Mutating a minibinder against peptidyl-tRNA hydrolase

The target was peptidyl-tRNA hydrolase from Rhabditida.

Target sequence: MGGIHSTNVINRQHKMVFVVNMSLKMGAGKLAAQVGHATLGVYRLAQRSEDGQHALDAWRISGEMKVVVKGHNTETLLDFFKQAKDLGLFAYIVSDAGRTQIPAGSRTVLGIFGPTHLVDLVTGELKLL

Starting binder sequence: QSLLEFVDEVQQDFLSAIEERIRGYSKKELRREYIETMRRIRREVLEVARELRRTGRDVRREFRFRVGGVRQELTLRADARTGELTYTFRDASQ

The predicted pose of the binder on its target:
Amino acid sequence: MGGIHSTNVINRQHKMVFVVNMSLKMGAGKLAAQVGHATLGVYRLAQRSEDGQHALDAWRISGEMKVVVKGHNTETLLDFFKQAKDLGLFAYIVSDAGRTQIPAGSRTVLGIFGPTHLVDLVTGELKLL
Amino acid sequence: QSLLEFVDEVQQDFLSAIEERIRGYSKKELRREYIETMRRIRREVLEVARELRRTGRDVRREFRFRVGGVRQELTLRADARTGELTYTFRDASQ
């Protein structure tokens, strides 16, 4: 372990990760739209604070990285939502109200945004969609 | 460099420092320890900065962390003359 300064941080890397509720068996079109809702939701949430605005700027400069991963069910999404919030990450969870035939209380997509090293602690074990 | 950028640096350096030493564990098995450690690092850095601002005096705090049997000591320093925050990690194998 080295000294006071890290040599790993030239540009602060941020990523946006979407955890899809695979138990709902959404068709491709619906899934894509739900990821779109999650993107806007977490983006608007981050815009509300100075820290979030700085994070969005860093993310934009580094290419607006987005990754879609598989979540097992609504319980998994809610658990990861809580873990993300505990780490100070921006997190937004989507429900498909009024136009869905999914069970009441179901969540479709969880969007998580922040520094890559923290986002990876929450979602890094999940498989890519 | 902002205070939260400093927090990110400390967190990343900690993760890099222990990654090779705990390769035999899955991150799932240690996830709670990782998350708690990241949260503690953030809290302690912010506390040190607040103490410096409140008192106008040098601050030095030491913390110990353990993830998967790997122990590290973090020393945080805030210099009242310059306003600079610095840190060091040391192996605290005990």
């Amino acid at each position: 372990m080295g000294g006071i300064h890290s040599t790993n941080v030239i540009n602060r890397q941020h990523k946006m990760v979407f955890v899809v509720n695979m138990s709902l068996k959404m068709g491709a079109g619906k899934l894509a739209a739900q990821v779109g809702h999650a993107t806007l939701g977490v983006y608007r949430l981050a815009q509300r604070s100075e820290d979030g605005q700085h994070a969005l700027d860093a993310w934009r400069i580094s290419g607006e990285m987005k990754v879609v991963v598989k979540g097992h069910n609504t319980e998994t999404l809610l658990d990861f939502f809580k873990q993300a919030k505990d780490l100070g990450l921006f997190a937004y969870i989507v429900s498909d109200a009024g136009r869905t035939q999914i069970p009441a209380g179901s969540r479709t997509v969880l969007g998580i945004f922040g520094p890559t090293h923290l986002v990876d602690l929450v979602t890094g074990e999940l498989k890519l969609l | 460099q902002s205070l939260l950028e400093f927090v990110d640096e400390v967190q990343q350096d900690f993760l890099s420092a222990i990654e090779e030493r705990i390769r035999g564990y899955s991150k799932k098995e240690l996830r709670r320890e990782y998350i708690e450690t990241m949260r503690r690092i953030r809290r302690e850095v912010l506390e040190v900065a607040r103490e410096l601002r409140r008192t106008g005096r040098d601050v030095r705090r030491e913390f110990r962390f353990r993830v998967g049997g790997v122990r590290q000591e973090l020393t945080l320093r805030a210099d009242a003359r310059t306003g600079e925050l610095t840190y060091t990690f040391r192996d605290a194998s005990q």

All structures and binding outcomes described here came from computation, and none was measured in an experiment.

The first variant, R31T/I35A, was a much poorer predicted binder than the starting design. In the binder's second helix, R31 had rested against target F80 and hydrogen-bonded to Q83, while I35 lay against target Q83 and L87. The variant could not be placed reliably on the target. Shortening both side chains probably left the helix unable to reach this patch, though their separate effects are unknown.

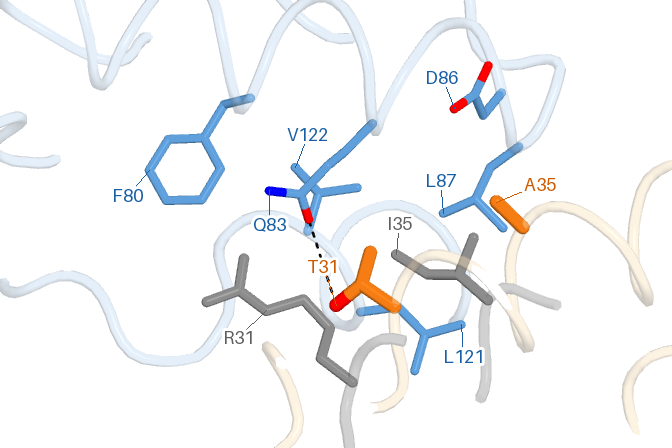
R31T/I35A near target F80, Q83 and L87, with old side chains in gray, new ones in orange and target residues in blue. Here and below, any dashes link polar atoms that lie close in one sampled model; a bond that most other predictions lack is treated as absent in the text.

R31S/M38R also gave a large predicted loss against the starting design, and no dependable bound structure. Serine is too short to replace the contacts of binder R31. Further along the helix, M38 had touched target L87 and L118, and a charged arginine would plausibly sit badly between two leucines.

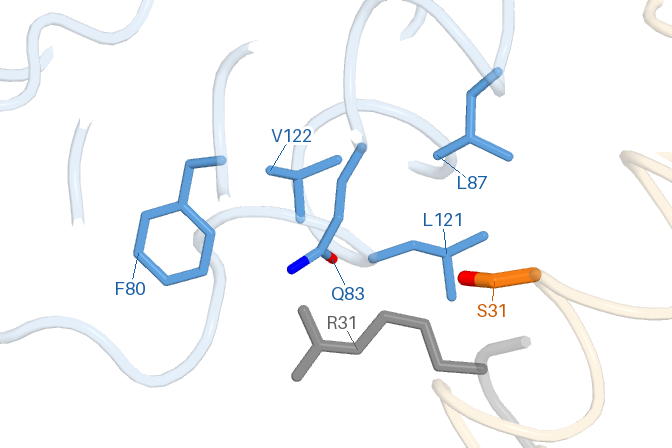
R31S beside target F80 and Q83.

With Q12E/Y34A, predicted affinity was far lower and the binding position was again uncertain. Binder Q12, in the first helix, had leaned on target H117, and Y34, in the second, had covered target L121. Alanine would leave much of that leucine bare, which may have mattered, although the new charge beside H117 could also have contributed.

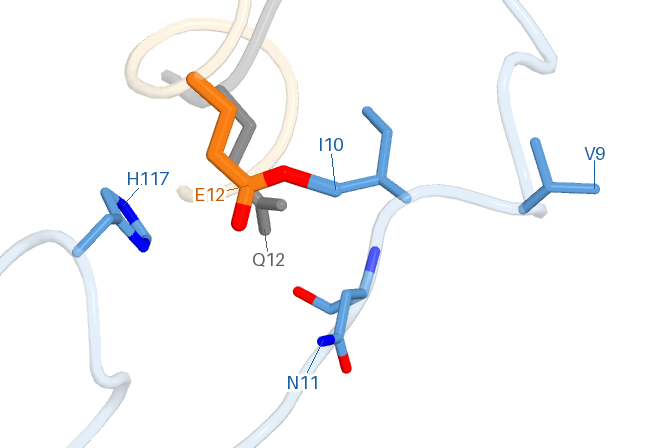
Q12E with target N11 and H117.

R31K/R64E produced a large predicted gain and became the running best. Binder K31 kept the hydrogen bond to target Q83 and gave up F80, instead contacting V122, hydrogen-bonding to its backbone and forming a salt bridge with E125. Lysine seems to offer the reach and positive charge that suit this pocket. Binder position 64, on the first strand, had no persistent target contact in either form, so the contacts point to K31 without isolating it. Elsewhere, binder Q12 gained a hydrogen bond to the backbone of target N11, and binder D8 lost its salt bridge to target R12.

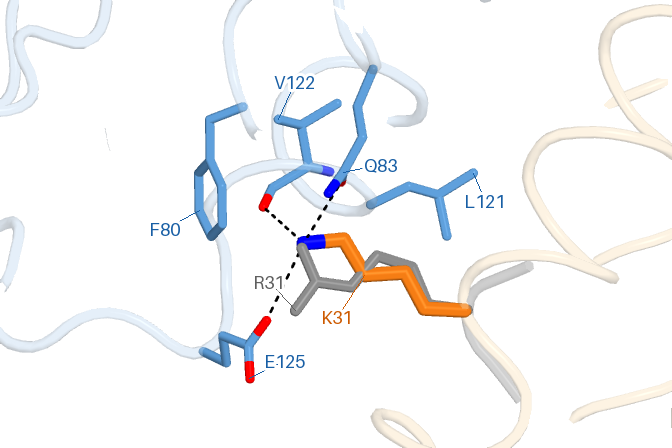
R31K among target F80, Q83, V122 and E125.

E84Q/T88M left predicted affinity essentially unchanged, and the running best stood. Both positions lie on the binder's third strand, and neither held a lasting contact with the target in the running best or the variant. The binder shifted somewhat, with no evident benefit.

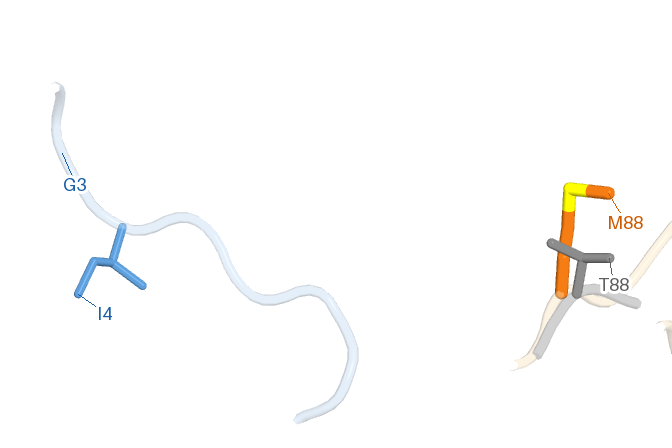
T88M near target G3 and I4.

For Q11A/E84V, the predicted effect was strongly negative, and no convincing complex emerged. Binder Q11, in the first helix, had hydrogen-bonded to target H117, whereas binder E84 had been out of contact and had just tolerated glutamine. The likelier cause was therefore the loss of a side chain large enough to engage H117, although an effect of valine on the strand cannot be excluded.

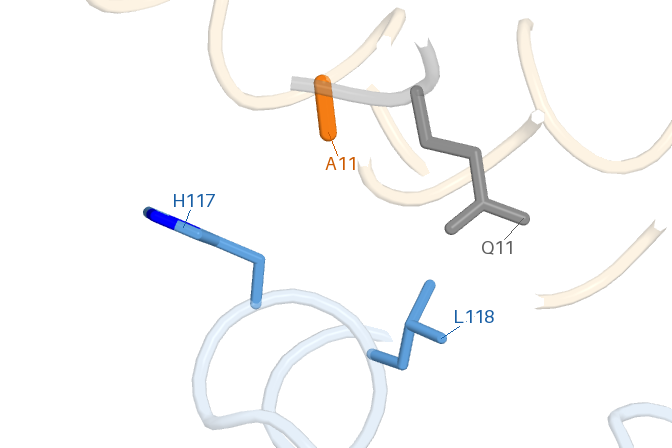
Q11A beside target H117 and L118.

Q1E/R39K made little predicted difference and was not kept. At the binder's N terminus, E1 only grazed target H54. In the second helix, R39 had contacted target D86 and L87 and hydrogen-bonded to the D86 backbone; K39 retained only the contact with D86, and the binder moved. A long, positive side chain beside that aspartate may have been enough.

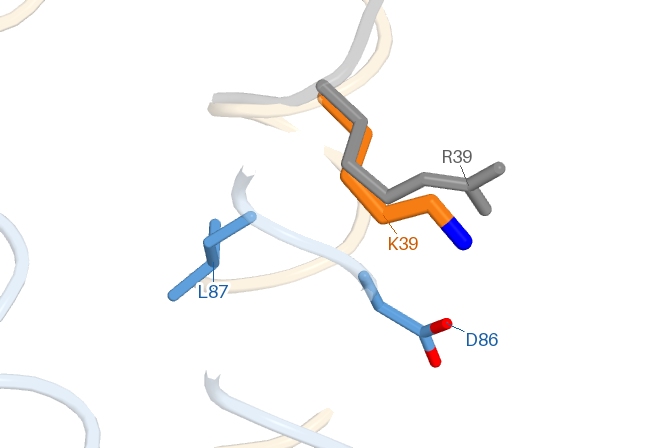
R39K next to target D86 and L87.

Q11Y/I35L was a much better predicted binder and took over as the running best, with K31 and E64 retained. Binder Y11 traded the hydrogen bond to target H117 for packing across H117, L118 and L121. Binder L35 kept the contacts with target Q83 and L87 and also reached L121. Both helices now met on that leucine, suggesting that fuller burial of a hydrophobic patch drove the gain, though neither mutation was tested alone. As the binder settled into a new position, its L4 moved from target D51 to P115, and its E5 exchanged a salt bridge with target R12 for contacts with H14 and H54.

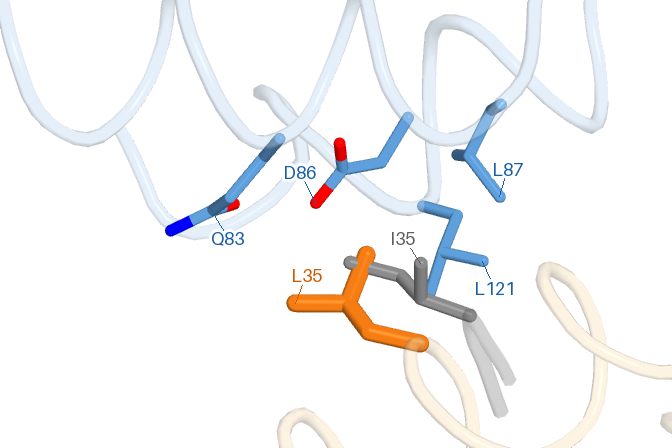
I35L with target Q83, L87 and L121.

Predicted affinity fell sharply with D8N/Q12N, for which no trustworthy bound arrangement was found. Binder D8 had nestled against target P115, H117 and L118, hydrogen-bonding to H117 and to the backbone of H117 and L118. Binder Q12 had also touched and hydrogen-bonded to H117. An aspartate is well suited to backbone amides at the start of a helix, so removing its charge may have been costly, and the shorter asparagine at position 12 may have fallen short of the histidine.

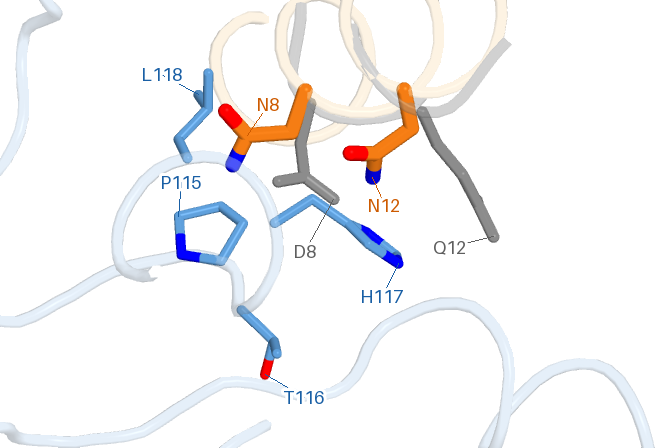
D8N/Q12N laid onto the earlier design's pose, beside target P115, H117 and L118.

L4V/R39H brought a large predicted loss. Binder L4, early in the first helix, had sat against target G88 and P115, but the smaller valine touched D51 instead. Binder H39 still contacted target D86 and hydrogen-bonded to its backbone, without the salt bridge that R39 made in the running best. The binder shifted, and its V7 left target L118. Reduced hydrophobic reach and a largely neutral histidine are both plausible causes.

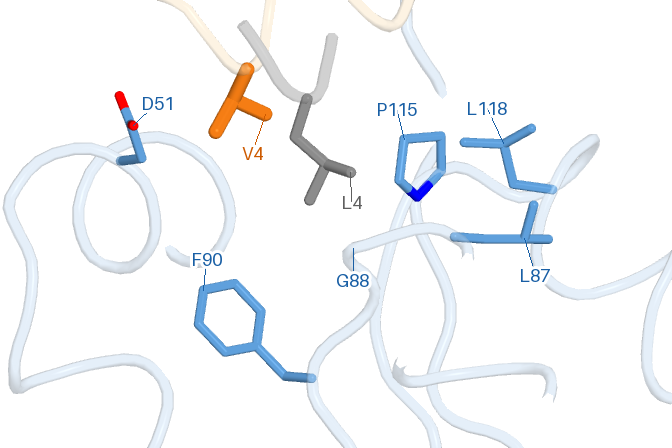
L4V among target D51, G88 and P115.

V7W/R39T was likewise a far poorer predicted binder. In the binder's first helix, W7 preserved the valine's contact with target L118 and added a hydrogen bond to the L87 backbone. Binder T39, however, only brushed target D86 and L87, and the salt bridge was gone. New hydrogen bonds from the binder's N-terminal end to target D51 did not compensate. This again suggested a need for length and charge at position 39, although the bulky tryptophan may have shared the blame.

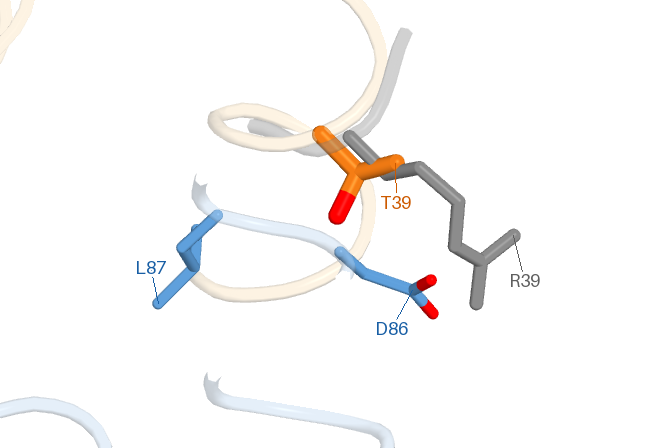
R39T beside target D86 and L87.

The predicted effect of E5A/Y34M was positive, and both mutations joined the running best. Binder E5 had contacted target R12 and hydrogen-bonded to H14 and H54, whereas A5 scarcely reached R12. Binder M34 covered target L121 as the tyrosine had, so an aromatic ring was evidently not required. Binder S2 and the backbone of L3 and L4 gained hydrogen bonds to target D51, while binder D8 lost hydrogen bonds to target H117 and binder V7 left L118. Perhaps trimming E5 let the end of the first helix settle against D51, but the contacts do not show which mutation helped.

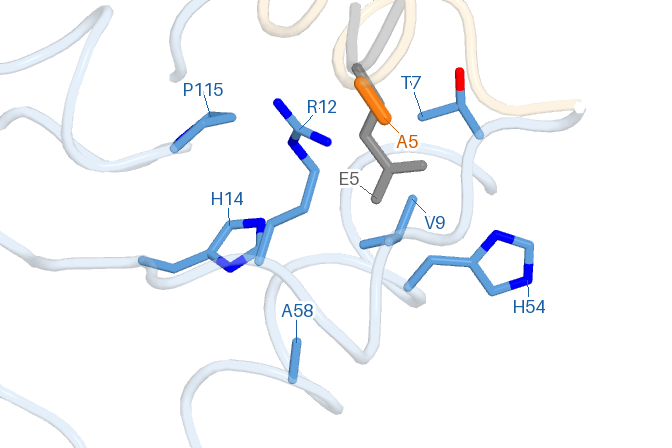
E5A near target R12, H14 and H54.

R39N/R42D lowered predicted affinity greatly and left the binder without a well-defined position. Binder R39 had formed its salt bridge with target D86, despite the like charge of target K82 nearby, and binder R42, a turn further on, had lain across target L87 and G88. The variant removed two long, positive side chains and brought a negative one near D86, which probably spoiled both packing and charge complementarity.

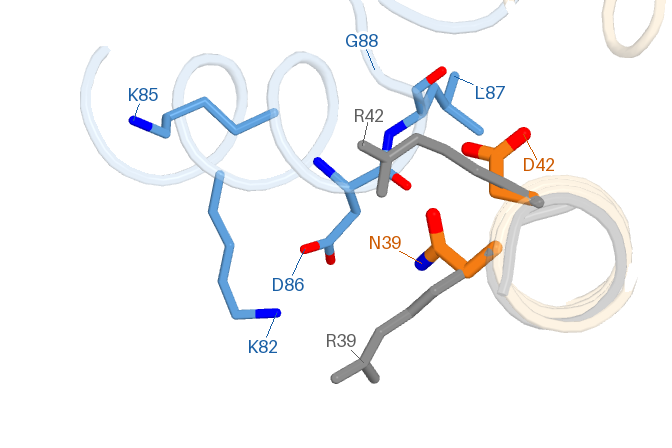
R39N/R42D laid onto the earlier design's pose, with target K82, D86, L87 and G88.

A large predicted loss followed L4E/E9R. Binder L4 had packed against target D51, F90 and P115; glutamate kept only the D51 contact, putting two acids together and abandoning the nonpolar pair. Also in the first helix, binder E9 had hydrogen-bonded to target H5, and R9 found no regular partner. The binder shifted, losing the hydrogen bond from its L3 backbone to target D51 and the packing of its D8 against target P115 and L118. As with valine, the result was consistent with a preference for leucine at position 4, though E9R may have contributed.

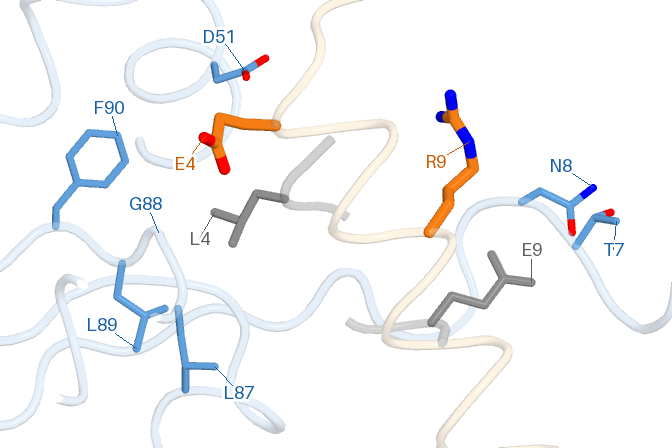
L4E/E9R with target T7, N8, D51 and F90.

S2V/T37S was a poorer predicted binder than the running best. Binder S2, just before the first helix, had hydrogen-bonded to target D51, and valine, lacking a hydroxyl, made only a glancing contact. Position 37 in the binder's second helix had no stable target contact with either side chain, making the lost hydrogen bond the likelier explanation.

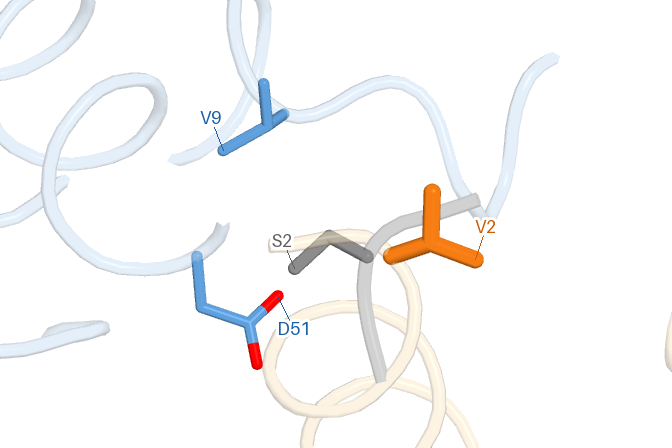
S2V near target V9 and D51.

Q1R/D13E had a roughly neutral predicted effect and was not carried forward. Binder position 1 stayed free of the target. In the first helix, the longer E13 reached target S6 and I10 and hydrogen-bonded to S6, while binder S2 picked up target H54. These added contacts gave no net advantage, perhaps because they lay at the edge of the interface.

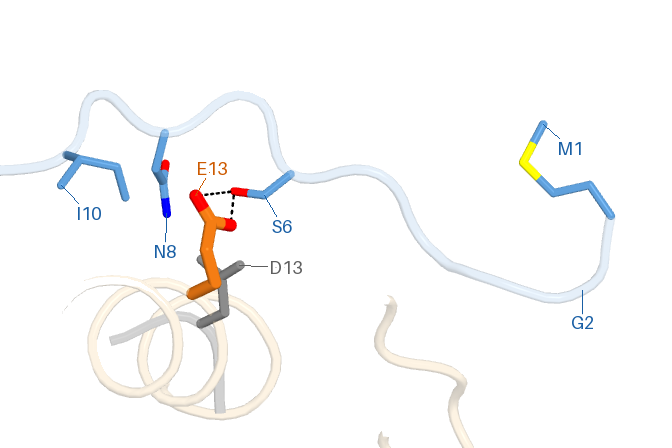
D13E beside target S6 and I10.

The best design overall was thus the one reached with E5A/Y34M, carrying E5A/Q11Y/R31K/Y34M/I35L/R64E relative to the start. It was a far better predicted binder than the starting design, with a confidently modelled interface.

Final binder sequence: QSLLAFVDEVYQDFLSAIEERIRGYSKKELKREMLETMRRIRREVLEVARELRRTGRDVRREFEFRVGGVRQELTLRADARTGELTYTFRDASQ

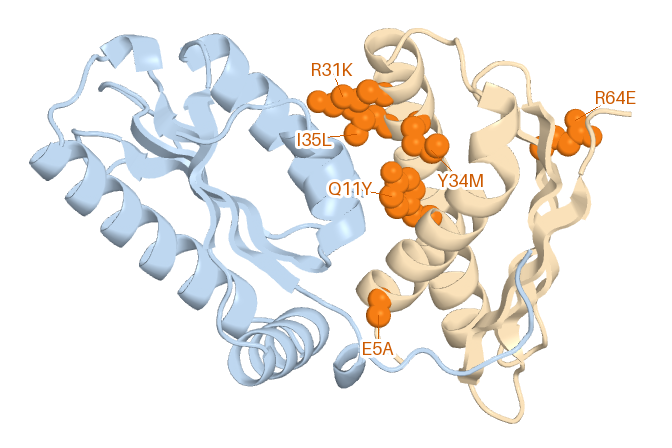
The final complex, with the target in pale blue, the binder in pale orange and the side chains that differ from the start as orange spheres.

The predictions favor a binder that covers target L87, H117, L118 and L121 with substantial, mostly nonpolar side chains, here Y11, M34 and L35. Around that center, they favor lysine at binder position 31 for target Q83, V122 and E125, arginine or lysine at 39 for target D86, and arginine at 42 across target L87 and G88. Along the first helix, the preferred arrangement has binder S2 and the adjoining backbone hydrogen-bonding to target D51, L4 against target F90 and P115, D8 by target P115, L118 and R12, and Q12 on target H117. Alanine sufficed at binder position 5.

The predictions disfavor small side chains at binder positions 11, 31, 34 and 35, short or uncharged replacements at 39, acids at 4 or 42, and loss of the hydroxyl at 2. Extra peripheral contacts offered little. Because every variant changed two residues together, these preferences for individual positions remain inferences.